Q: A phenylalanine on one strand of the target, a glycosyltransferase from Escherichia, meets two helices of a 79-residue minibinder.

The target sequence is: SILLPNPFFSFEKIANVTEIKDLGYLLLVSGLGDNKDLGTALDYYFSIPREERIPLKILGCGNGISKVNDLIDGRDTDKEIEIIGFVSLEEVVKLYCNSKIVWAHSLAEGYGRTLAEAKLTCKNVICTRISAFREQKDSNIFFYTYYSEYYESIHTW

The binder starts as: QEERLELLRQFQRFLVLMIRFAVAYIDYQNEGPNNDGDGNEEELQELLQQMEEMAQMNYQARQDYEDFKELVERALAAQ

How do they fit together?

A: That residue is the target's Phe142, which touches binder helices 1 and 3. Helix 1 also runs along several target tyrosines, while helix 3 offers acidic side chains to the target's Arg129. All structures and binding effects here are computed, and none has been tested experimentally.

Q: What does arginine in place of the binder's Leu7 do?

A: Computed binding is about the same. This helix 1 position trades packing against the target's Tyr150 and Ile154 for contact with its Tyr147. The starting sequence remains the working design.

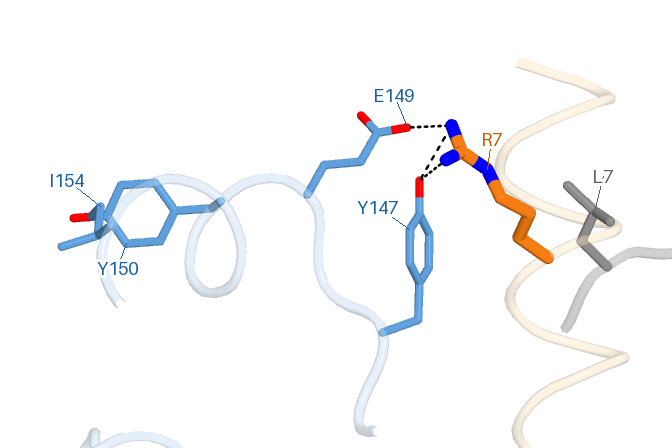
Arginine (orange) in place of Leu7 (gray), with target Tyr147, Tyr150 and Ile154 in blue. Each close-up shows one of several predicted models, with close polar atoms joined by dashes; only those that persist from model to model count as bonds in the text.

Q: And phenylalanine in place of Asn58, with methionine in place of Asp64?

A: This design is predicted to bind worse. Asn58, in a loop, touches target Tyr150, while Asp64 pairs with target Arg129 and hydrogen-bonds to Thr145. The hydrophobic replacements yield no reliable model of the complex, so the cause is unclear.

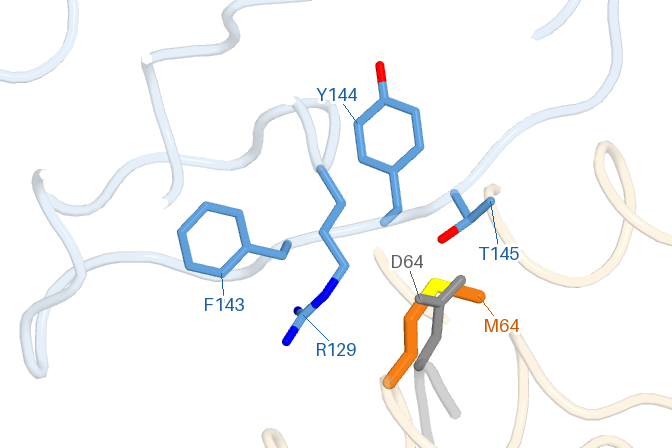
Methionine in place of Asp64, with target Arg129, Tyr144 and Thr145.

Q: What about lysine in place of Arg4 and isoleucine in place of Leu8?

A: Predicted binding holds level. Position 4 exchanges a hydrogen bond to target Tyr151 for a salt bridge with Glu152, and either side chain at position 8 rests against target Tyr147. Neither replacement is kept.

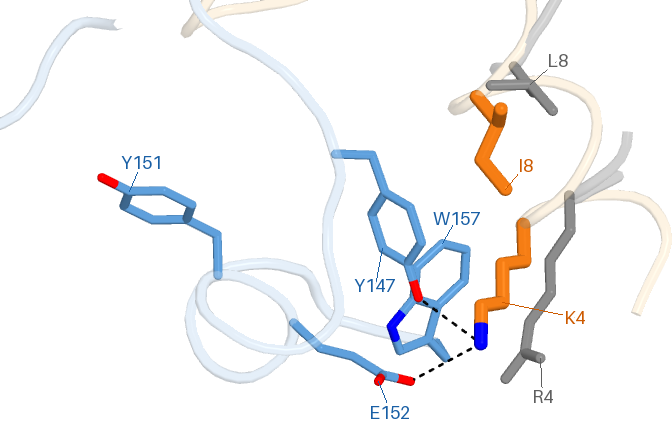
Lysine in place of Arg4 and isoleucine in place of Leu8, with target Tyr147, Tyr151 and Glu152.

Q: Glutamate in place of Arg20, with tryptophan in place of Asn30?

A: Computed binding goes down. Arg20 forms a salt bridge with target Glu52, and Asn30 only grazes target Asp22. Charge repulsion or added bulk could be responsible, but the binder's new placement is uncertain.

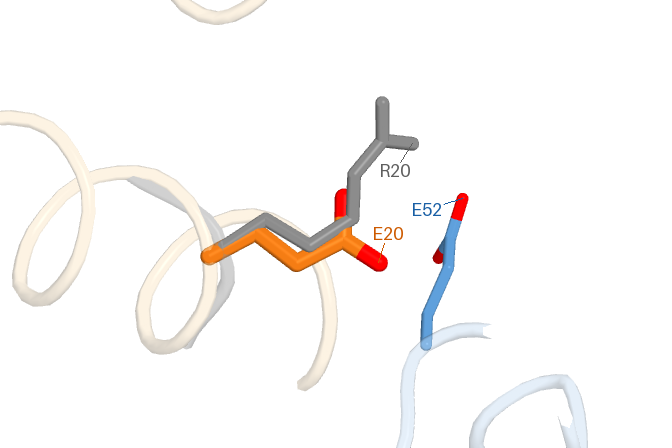
Glutamate in place of Arg20, overlaid on the earlier design's pose, with target Glu52.

Q: How about histidine in place of Arg4, leucine in place of Ile26 and glutamate in place of Leu71?

A: Together they are predicted to weaken binding. The originals meet separate target patches: Arg4 at Tyr151, Ile26 at Ile101 and Asn124, and Leu71 at Ser139 and Phe142. No dependable pose emerges to show which loss matters.

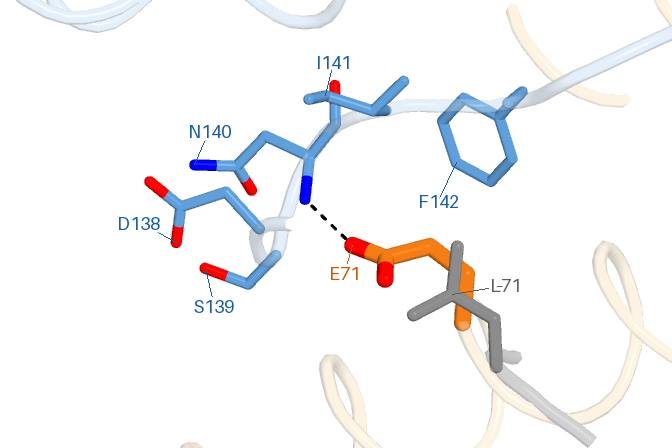
Glutamate in place of Leu71, with target Asp138, Ser139 and Phe142.

Q: What does phenylalanine in place of Leu15 do?

A: The design is predicted to bind far better. Leucine, midway along helix 1, contacts the target's Tyr44 and Tyr144. Phenylalanine keeps both and also reaches its Ile48, Trp103 and Ile126, suggesting that the larger ring fills a hydrophobic pocket that leucine leaves partly empty. This becomes the working design.

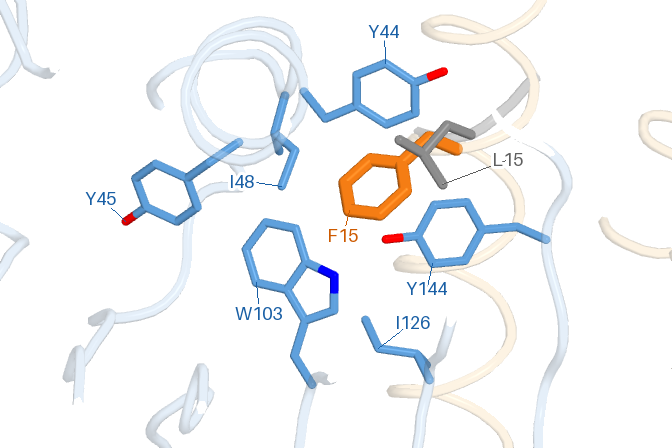
Phenylalanine in place of Leu15, with target Tyr44, Ile48, Trp103, Ile126 and Tyr144.

Q: And aspartate in place of Asn58?

A: Computed binding scarcely moves. Neither version of this loop residue now makes lasting contact with the target, and asparagine stays.

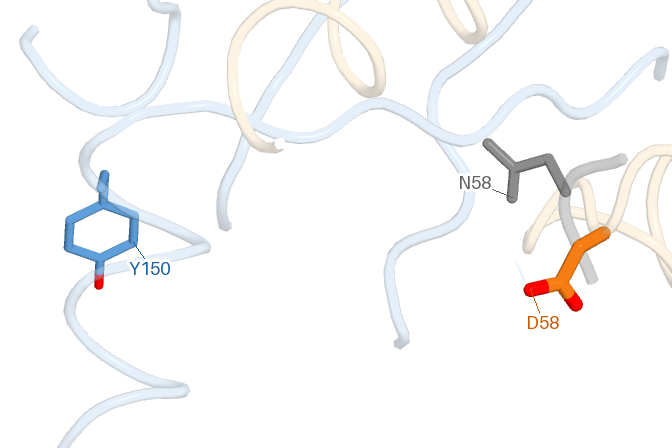
Aspartate in place of Asn58, with target Tyr150.

Q: Valine in place of Ile26, arginine in place of Asp64 and tryptophan in place of Phe68?

A: Predicted binding is much the same. Valine preserves contact with target Lys100, Ile101 and Asn124. However, Arg64 puts a like charge beside target Arg129, the binder's Asp67 loses its salt bridges, and tryptophan only brushes target Phe142. The contacts don't explain this tolerance, and the working design stands.

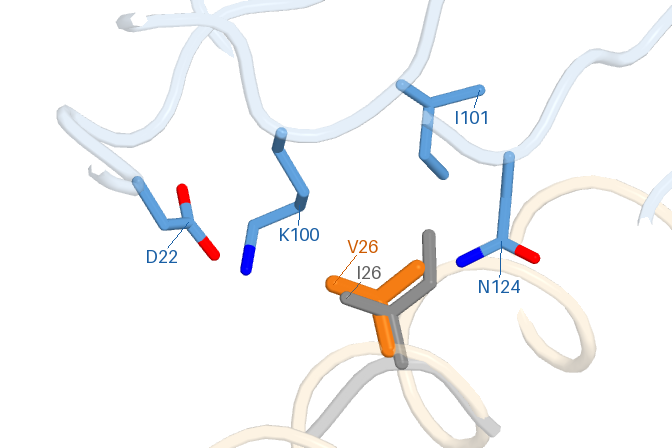
Valine in place of Ile26, with target Lys100, Ile101 and Asn124.

Q: What happens with alanine in place of Phe11?

A: Computed binding is essentially unchanged. The ring lies against target Thr145, Tyr146 and Tyr147, whereas alanine hardly reaches the surface, so that packing appears dispensable here. Phe11 nevertheless stays.

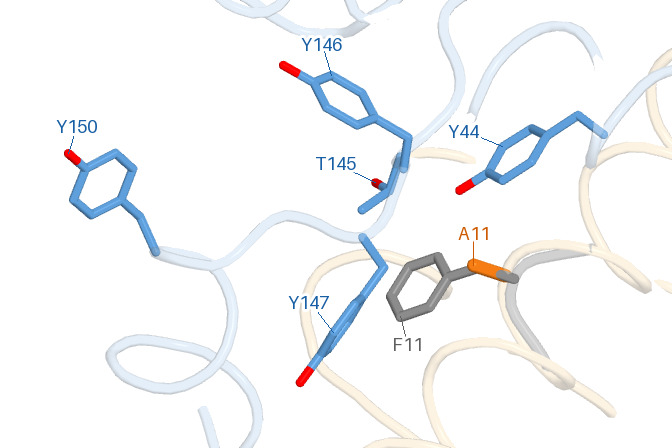
Alanine in place of Phe11, with target Thr145, Tyr146 and Tyr147.

Q: Leucine in place of Phe15, with glutamine in place of Leu71?

A: This design is predicted to bind far worse, and it cannot be placed with confidence. Removing the ring from the pocket at target Trp103 probably contributes, though losing Leu71 against target Ser139 and Phe142 may matter too.

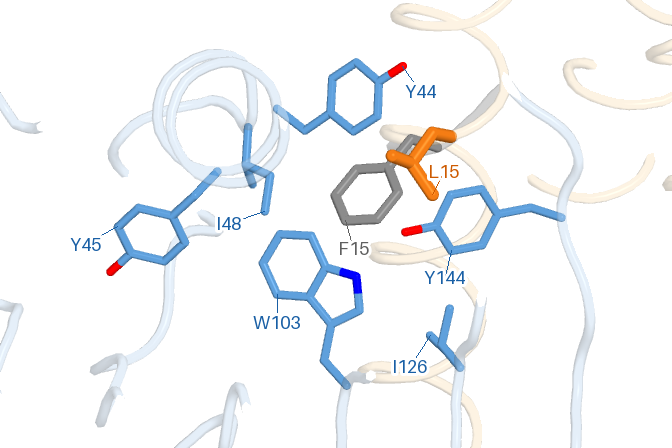
Leucine in place of Phe15, with target Tyr44, Trp103 and Tyr144.

Q: How does glutamate in place of Gln63 fare?

A: Predicted binding stays about even. Glutamate keeps glutamine's contact with target Arg129 and adds salt bridges to it and Arg134. Such pairs may only repay the cost of shedding water, and the replacement is not kept.

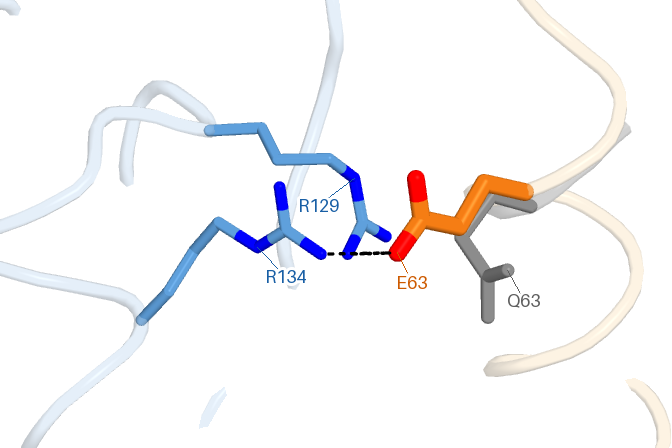
Glutamate in place of Gln63, with target Arg129 and Arg134.

Q: And phenylalanine in place of Tyr25, with leucine in place of Ala61?

A: Computed binding goes up, and both enter the working design. Either ring at position 25 rests on target Phe142, while Leu61 skims target Thr145 where alanine has no stable contact. Both replacements add hydrophobicity, but these contacts don't clearly explain the gain.

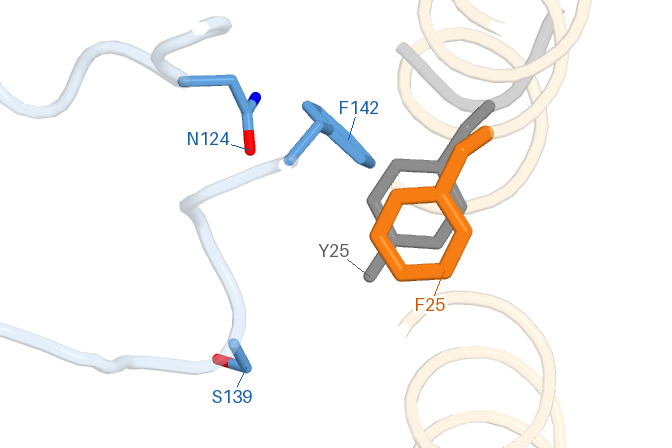
Phenylalanine in place of Tyr25, with target Asn124, Ser139 and Phe142.

Q: What about alanine in place of both Val16 and Phe68, with asparagine in place of Leu71?

A: The combination is predicted to strengthen binding and becomes the working design. Ala16 keeps target Ile48 but loses Pro49, and Ala68 nearly lets go of target Phe142. Asn71 retains leucine's packing and adds hydrogen bonds to the target backbone at Ser139 and Ile141. Its amide plausibly suits that backbone, though no single replacement can take the credit.

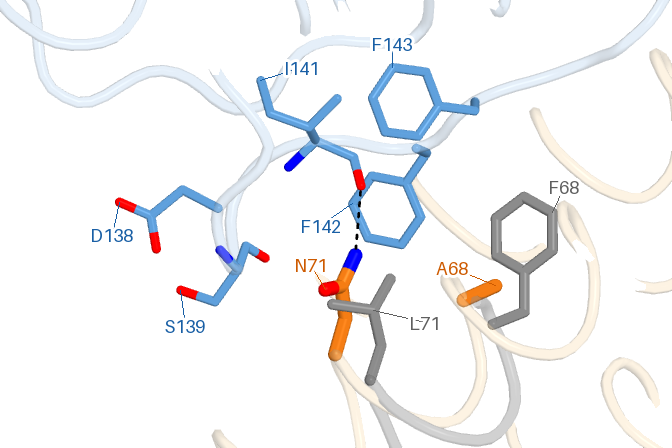
Asparagine in place of Leu71 and alanine in place of Phe68, with target Ser139, Ile141 and Phe142.

Q: Methionine in place of Ile19?

A: There is no real change in predicted binding. Both hydrophobic side chains sit against target Leu26 and Ile126, and isoleucine stays.

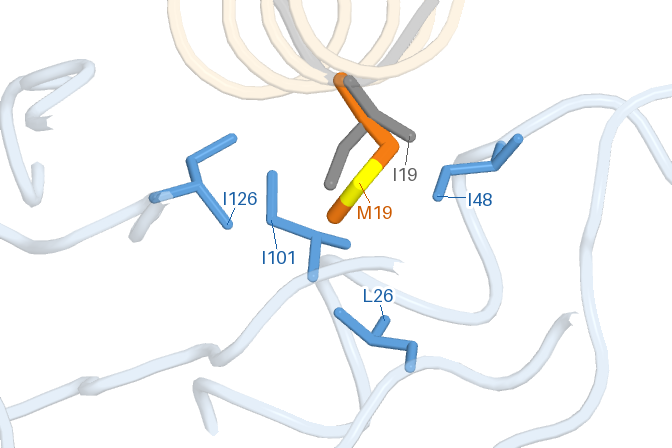
Methionine in place of Ile19, with target Leu26 and Ile126.

Q: What of threonine in place of Phe11, glutamine in place of Asp67 and phenylalanine in place of Glu70?

A: Computed binding goes down. Threonine hydrogen-bonds to target Tyr44 but packs less widely than the ring. Helix 3 loses the salt bridges from Asp67 to target Arg129 and from Glu70 to target Lys137. Since an earlier design tolerates alanine at position 11, losing both acids seems the likelier cause.

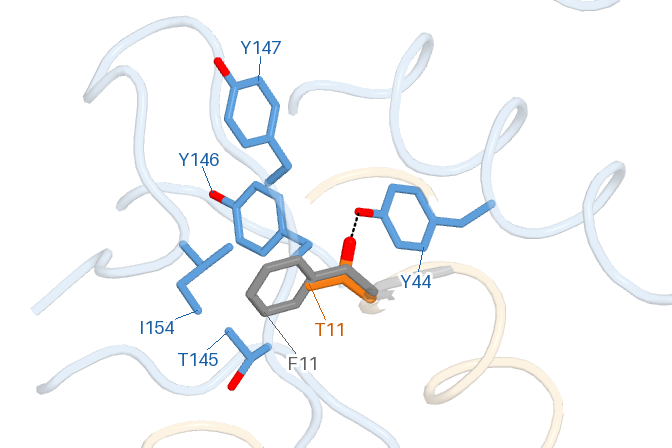
Threonine in place of Phe11, with target Tyr44, Thr145 and Tyr147.

Q: Lysine in place of Gln12, with aspartate in place of Gln63?

A: This design is predicted to bind about equally well. Lysine keeps the contacts with target Tyr44 and Ser47, while aspartate retains a backbone hydrogen bond with target Arg129 but loses the packing there. Neither is carried forward.

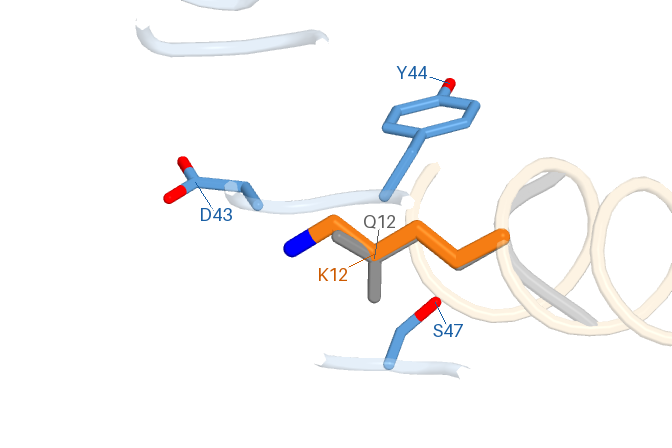
Lysine in place of Gln12, with target Asp43, Tyr44 and Ser47.

Q: And serine in place of Arg4, with proline in place of Glu70?

A: The pair is predicted to weaken binding. Salt bridges to target Glu152 and Lys137 disappear, as does the hydrogen bond from binder Asn71 to target Ile141. Proline may also distort helix 3.

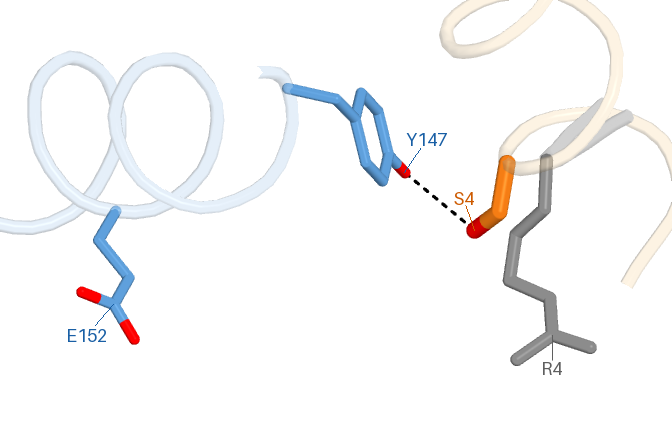
Serine in place of Arg4, with target Tyr147 and Glu152.

Q: Which design comes out best overall?

A: The working design, with phenylalanine at positions 15 and 25, alanine at 16 and 68, leucine at 61 and asparagine at 71. It is predicted to bind far better than the start, with a confidently modeled interface.

Its sequence is: QEERLELLRQFQRFFALMIRFAVAFIDYQNEGPNNDGDGNEEELQELLQQMEEMAQMNYQLRQDYEDAKENVERALAAQ

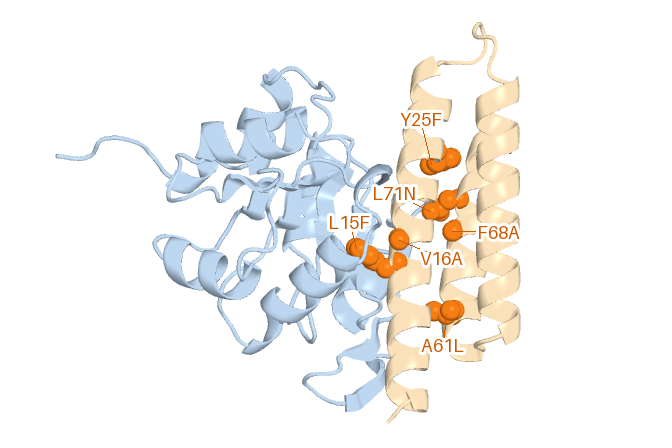
The final complex, with the target pale blue, the binder pale orange and side chains that differ from the start as orange spheres.

Q: So what does this target want from a binder?

A: The predictions most clearly favor phenylalanine at binder position 15, among the target's Tyr44, Ile48, Trp103, Ile126 and Tyr144. Nearby, position 19 accepts isoleucine or methionine. They also favor Phe25 against target Phe142 and Asn71 bonding to the adjacent target backbone, though each arrives with other replacements.

Acids at binder positions 64, 67 and 70 complement the target's Arg129 and Lys137. Not every salt bridge appears necessary, and another acid at 63 adds little. Positions 7, 8, 11 and 12 tolerate some change.

The predictions argue against shrinking Phe15, reversing the charge of Arg20, putting phenylalanine or proline in place of Glu70, or using glutamate or glutamine at 71. Apart from position 15, those cautions rest only on combined replacements.